Student: What chemical problem does this site pose?

Tutor: The target, a polymer-forming cytoskeletal protein from a Bacteroidales bacterium, presents strand edges with backbone groups available for hydrogen bonding. Hydrophobic side chains lie among lysines and polar loops, so a binder must pair with that backbone while accommodating mixed chemistry. All structures and binding effects here are computed, not measured in a laboratory.

Student: The target's sequence is: MAKIFEQESGVNVIAEGSNLTGNIVTSGDCRIDGTMKGNIQSNAKVIVGATGSVEGEIVCKNIEIEGKIKANINVGELLCIRSNATLIGNVIAGKLSIEPGANFVGNCKMQNIKTEIPVVEKPEEEK

Our first template, a 65-residue minibinder, is: SERSAEVTLDGDTVTLRVDENGDAYASYQPDEDAPSAEFIIEIDSDGYLVALDKNGNILARLRRQ

In silico complex, binder last:
Amino acid sequence: MAKIFEQESGVNVIAEGSNLTGNIVTSGDCRIDGTMKGNIQSNAKVIVGATGSVEGEIVCKNIEIEGKIKANINVGELLCIRSNATLIGNVIAGKLSIEPGANFVGNCKMQNIKTEIPVVEKPEEEK
Amino acid sequence: SERSAEVTLDGDTVTLRVDENGDAYASYQPDEDAPSAEFIIEIDSDGYLVALDKNGNILARLRRQ
């Protein structure tokens, strides 16, 4: 039986102790364990680890927050705020999960994952 | 004709709101002294704005217009 070599997805990691100011634009996952000031745009998942902090703006498909964020966030699907995490800012998300001990200050606009975007509108009208 | 619902669990409060355009919003007001509850907020398959507890029980459900 031939061995099947799984291709690992690229993960962008900002390690603990790192300080990054600028922009991240990627199609892959991001894990932030250091300090990030600026904008993150990913087509995939962003994880802000317990040692991580982000200030600025985040656009992604899914986000998991264990650390501290002061940012506006646009998440296409799931925003998960883990225990002891802090999120300060306004959010657009398809689903919001707030775990015990999480701290979220701001408003979340809930977005239907099935699109009803005005520009591509859209044959069916909302009720 | 904005609609809203407040849900408090273990002192933590989630406010669900649907505005005149049918846009859905959630905000969170944790109790400073109590253990935090778990909330899940989403738009369900029928298009309603829903708040759920950790067991999947519906705590509040608002229709979008």

The first variant is E38H. The binder's Glu38, in a loop, rests against the target's Pro100. What happens?

Tutor: It is predicted to bind more tightly, and becomes the template. His38 keeps Pro100, touches the target's Glu99 and hydrogen-bonds to its Ser97. That bond, and removing a negative charge near Glu99, probably help. Elsewhere, the binder's Asp23 loses its salt bridge to the target's Lys109.

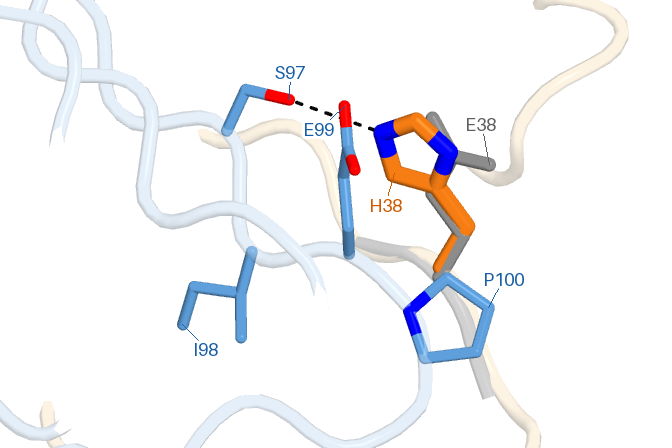
E38H beside the target's Ser97, Glu99 and Pro100, with the old side chain gray, the new one orange and target residues blue. These views use one predicted model apiece and draw its polar contacts as dashes; the description keeps to bonds found in a majority of the models.

Student: What about I40M with E42K? In the binder's fourth strand, Ile40 and Glu42 both contact the target's Lys95, the glutamate through a salt bridge.

Tutor: The pair is predicted to destabilize the complex severely, leaving no reliable binding geometry. Lys42 might repel Lys95, or methionine might support the strand less well than isoleucine, but their effects cannot be separated.

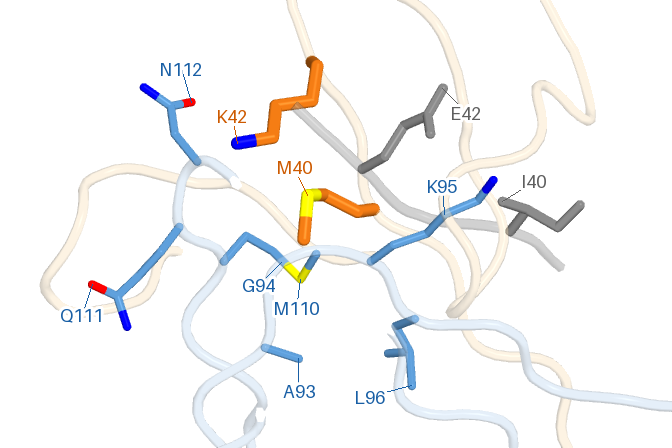
I40M and E42K, overlaid on the template's pose, near the target's Lys95, Leu96 and Met110.

Student: And A24D? Ala24, in the binder's third strand, shares a backbone hydrogen bond with the target's Met110.

Tutor: This variant is predicted to bind far more weakly, and its placement is uncertain. A charged group beside methionine may lose its water without finding a partner.

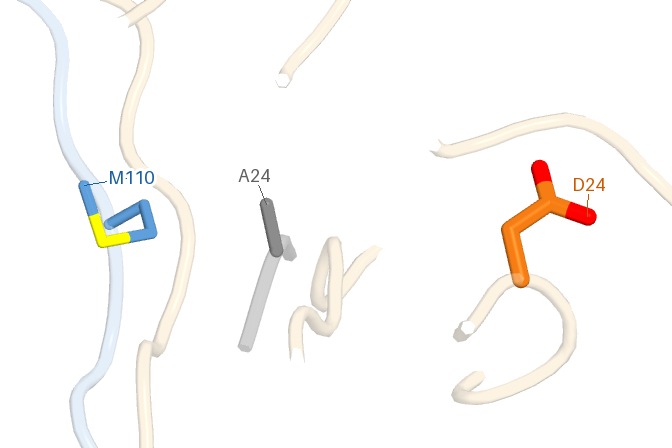
A24D, overlaid on the template's pose, beside the target's Met110.

Student: Next come I41V and I58V. The binder's Ile41 pairs with the backbone of the target's Leu96 and nestles against Leu96 and Met110. Its Ile58, in a loop, makes no lasting target contact.

Tutor: Predicted binding is about the same, so the template stays. Val41 keeps those interactions, and Val58 also stays clear of the target.

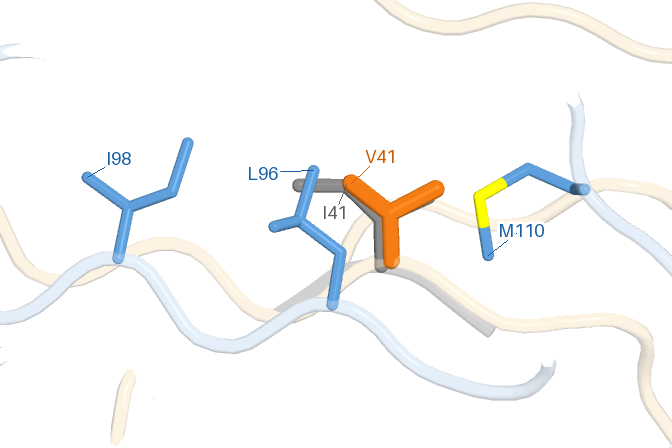
I41V among the target's Leu96, Ile98 and Met110.

Student: What does I41V do alone, against the same Leu96 and Met110?

Tutor: Again, predicted stability hardly moves. The contacts persist, and Asp23 regains its salt bridge. Valine is also hydrophobic and suits strands, so isoleucine's extra carbon seems dispensable.

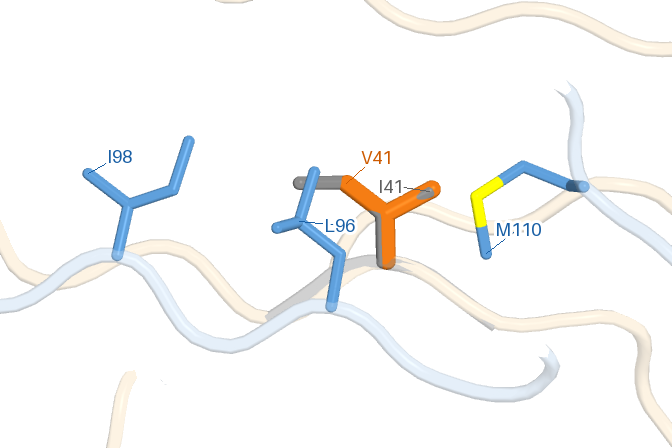
I41V alone, with the target's Leu96, Ile98 and Met110.

Student: How about E42Q, at the binder's glutamate that pairs with Lys95?

Tutor: It is predicted to bind about as tightly as the template. Gln42 still lies against Lys95 without a salt bridge, suggesting that this charge pair contributes little.

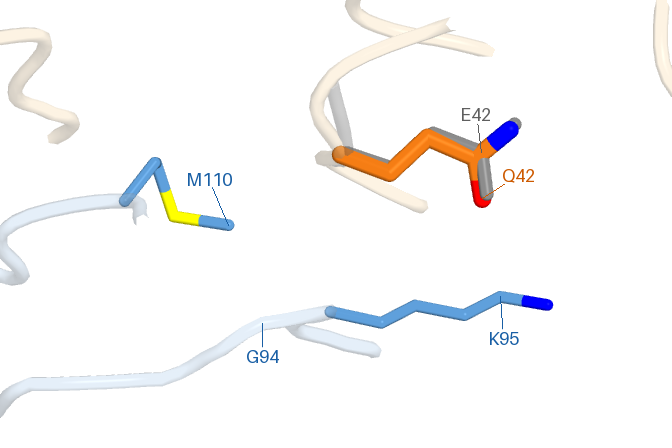
E42Q near the target's Gly94, Lys95 and Met110.

Student: And A26R? The binder's Ala26, in the third strand, hydrogen-bonds backbone to backbone with the target's Cys108.

Tutor: It is predicted to destabilize the complex greatly, and no dependable pose emerges. A larger, polar side chain may not fit where the strands meet.

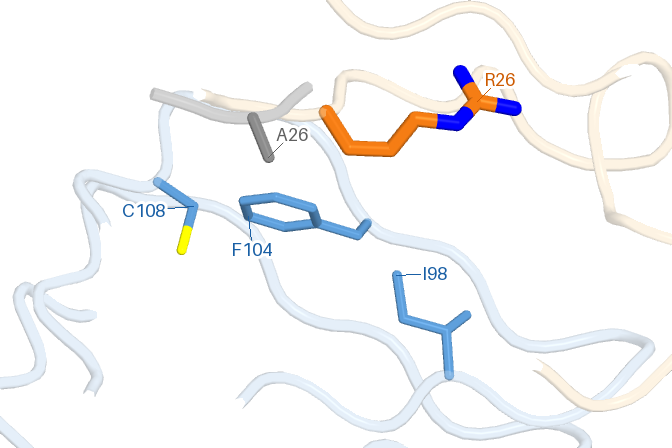
A26R, overlaid on the template's pose, near the target's Ile98, Phe104 and Cys108.

Student: Take D23E with I43Q. The binder's Asp23 touches the target's Lys109, while Ile43, in the fourth strand, leans on the target's Met110 and Gln111.

Tutor: Together they are predicted to bind much more weakly. Glu23 forms a salt bridge with Lys109, and Gln43 hydrogen-bonds to the target's Asn112 but gives up isoleucine's packing. That loss is a plausible cause, though this variant alone cannot establish it.

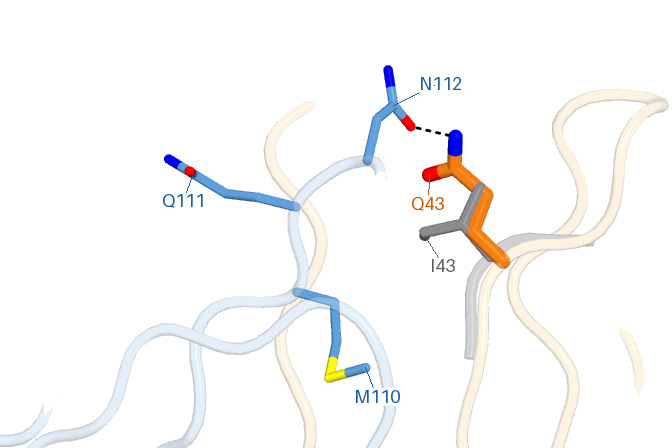
I43Q beside the target's Met110, Gln111 and Asn112.

Student: What about Y28V? The binder's Tyr28, in the third strand, covers the target's Ile98 and Phe104.

Tutor: The change is predicted to destabilize the complex sharply. Val28 reaches Ile98 but not Phe104, so the broad aromatic ring probably matters. The binder's Pro35 also leaves the target's Gly101. Asp23's restored salt bridge and a new contact between Ala26 and Met110 do not compensate.

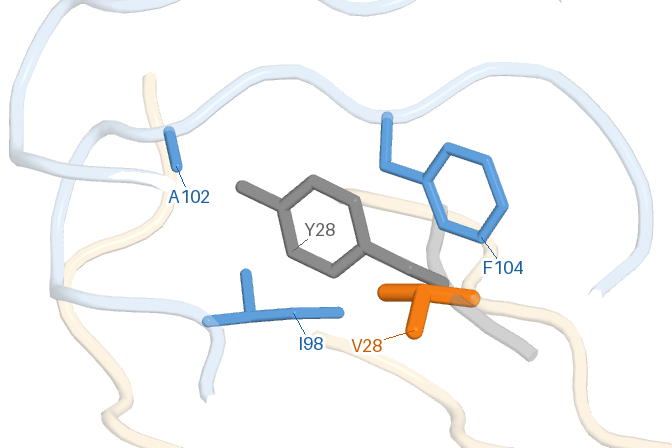
Y28V near the target's Ile98, Ala102 and Phe104.

Student: And A26N with I43H? These replace the binder's alanine paired with Cys108 and its isoleucine against Met110 and Gln111.

Tutor: The variant is predicted to bind far more weakly, with no trustworthy pose from which to read contacts. Both changes make a nonpolar position polar, and either could be responsible.

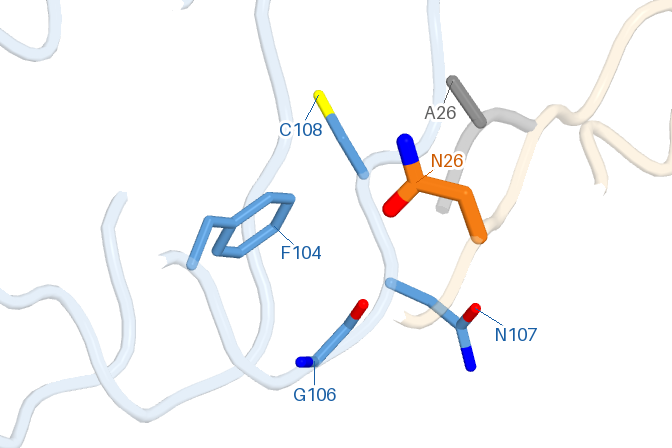
A26N, overlaid on the template's pose, near the target's Phe104, Asn107 and Cys108.

Student: What if E42N replaces the binder's glutamate at Lys95?

Tutor: Predicted binding is essentially unchanged. Asn42 touches Lys95 without the charge pair, and Asp23's salt bridge returns. Since both neutral amides are tolerated, losing Glu42's salt bridge probably does not by itself explain the result for I40M with E42K.

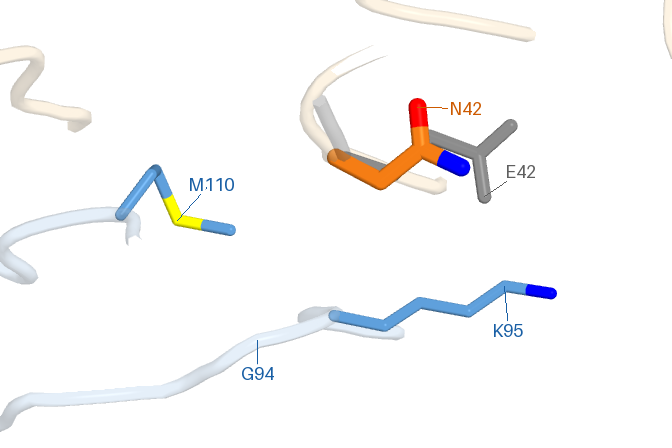
E42N near the target's Gly94, Lys95 and Met110.

Student: How does I43R fare, replacing the binder's isoleucine that meets Met110 and Gln111?

Tutor: It is predicted to bind much more weakly. Arg43 touches Met110 and Asn112 and hydrogen-bonds to the latter. As with glutamine, that bond seems a poor trade for a compact, branched hydrophobic side chain.

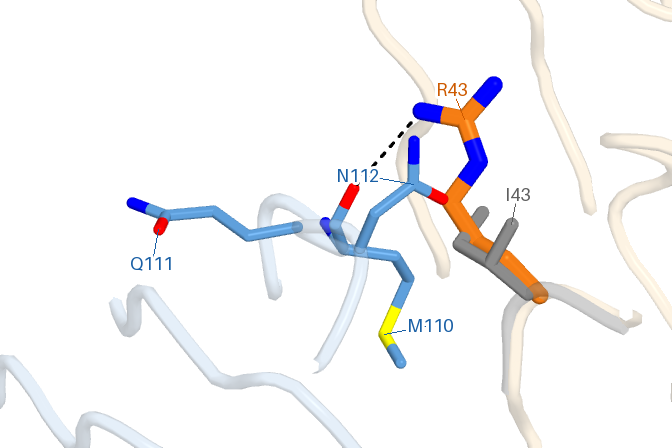
I43R beside the target's Met110, Gln111 and Asn112, with the template overlaid on the variant's pose.

Student: And A37K? Ala37, in a binder loop, only grazes the target's Ile98, Glu99 and Pro100.

Tutor: It is predicted to destabilize the complex markedly. Lys37 grazes the same residues, the binder's Ser36 settles against Pro100, and Pro35 leaves Gly101. These small shifts do not explain so large an effect.

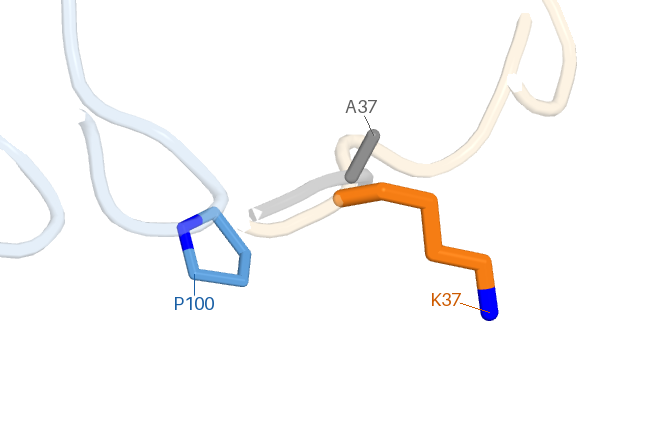
A37K near the target's Pro100.

Student: What about D23E alone, where the binder's aspartate touches Lys109?

Tutor: The complex is predicted to be about equally stable, although Glu23 forms a salt bridge with Lys109. That points to I43Q as the main cause of the predicted loss when the two are combined.

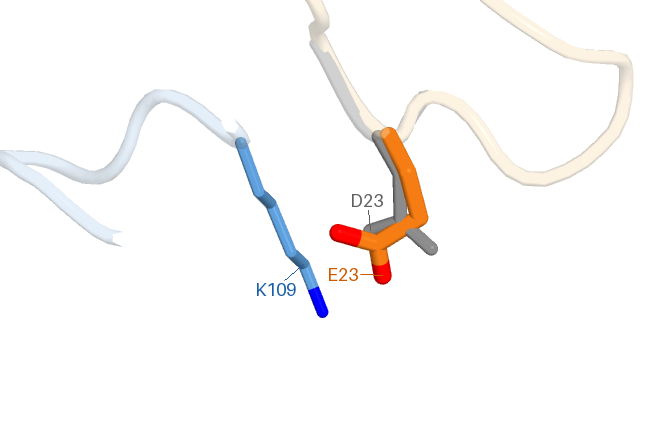
D23E beside the target's Lys109.

Student: Then S36G? The binder's Ser36, in a loop, just brushes the target's Pro100.

Tutor: This one is predicted to bind more tightly and becomes the template, retaining His38. Gly36 still only brushes Pro100, while Pro35 loses Gly101 and His38 loses Pro100. The contacts do not account for the gain; perhaps glycine allows a more relaxed loop shape.

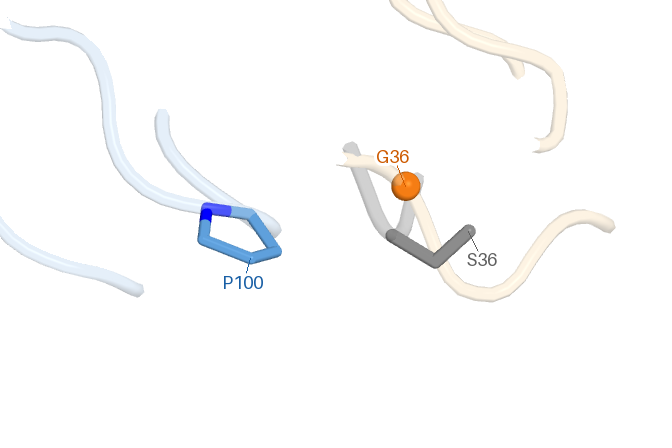
S36G near the target's Pro100.

Student: What about A5E with P30R? Ala5, in the binder's first strand, has no persistent target contact. Its Pro30, in a loop, skims the target's Ala102 and Asn103.

Tutor: The pair is predicted to stabilize the complex, and both changes join the template. Arg30 lies against Gly101 and Asn103, hydrogen-bonding to Asn103 and to Gly101's backbone, and His38 regains Pro100. Arginine offers reach and hydrogen-bond donors that proline lacks, making it the likelier contributor. Glu5 stays off the target, but neither change is tested alone.

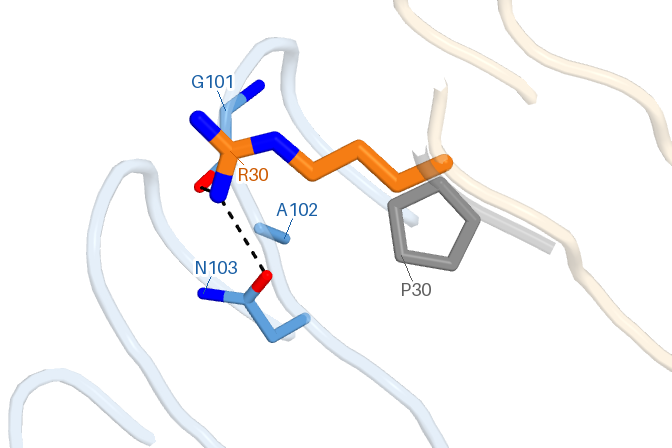
P30R beside the target's Gly101, Ala102 and Asn103.

Student: And E6S with D23E? Glu6, in the binder's first strand, makes no regular target contact, while Asp23 now touches Lys109 and forms a salt bridge with it.

Tutor: They are predicted to leave binding much as it is, so the template stands. Ser6 remains away from the interface and Glu23 preserves both interactions, suggesting that either acid serves.

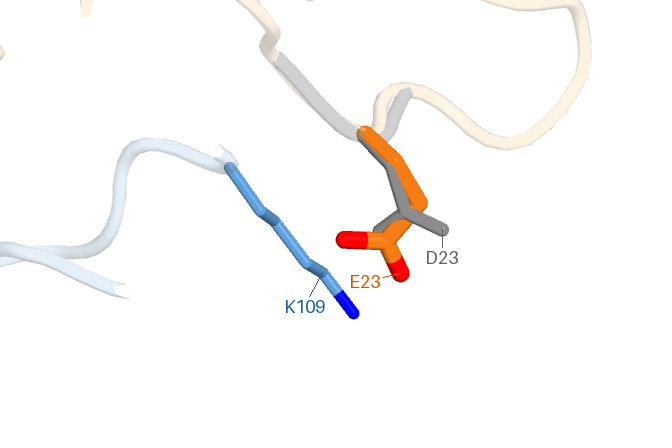
D23E with the target's Lys109, in the variant that also carries E6S.

Student: Which design comes out best overall?

Tutor: The one carrying A5E, P30R, S36G and E38H. It is predicted to bind far more tightly than the starting design, with a confidently modelled interface.

Its sequence is: SERSEEVTLDGDTVTLRVDENGDAYASYQRDEDAPGAHFIIEIDSDGYLVALDKNGNILARLRRQ

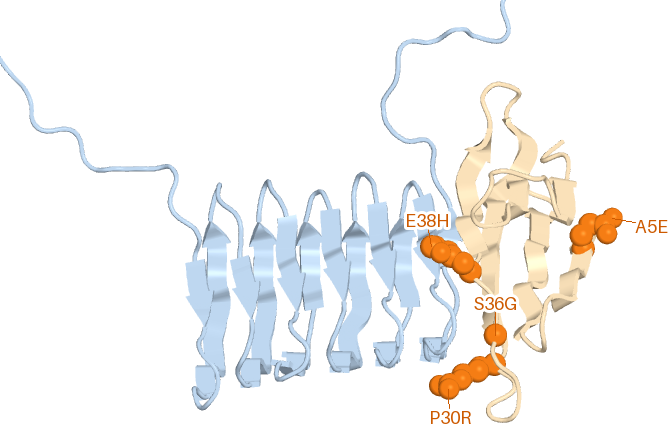
The whole final complex, with the target pale blue, the binder pale orange and side chains that differ from the start as orange spheres.

Student: So what does this target want from a binder?

Tutor: The predictions favor paired strands with hydrophobic support. The binder's Ala24 and Ala26 pair with the target's Met110 and Cys108, and its Phe39 and Ile41 with Ile98 and Leu96. The favored side chains are small at 24 and 26, aromatic at 28 to cover Ile98 and Phe104, and branched and hydrophobic at 41 and 43 against Met110. Valine suffices at 41.

In the binder's loops, they favor histidine at 38 to reach the target's Ser97, glycine at 36, alanine over lysine at 37, and probably arginine at 30 for Gly101 and Asn103. Salt bridges to the target's lysines seem secondary: binder position 23 accepts either acid, and 42 accepts neutral amides.

They disfavor large or charged replacements at 24 and 26, shrinking Tyr28, combining Met40 with Lys42, and exchanging Ile43 for a polar residue, even one that gains a hydrogen bond.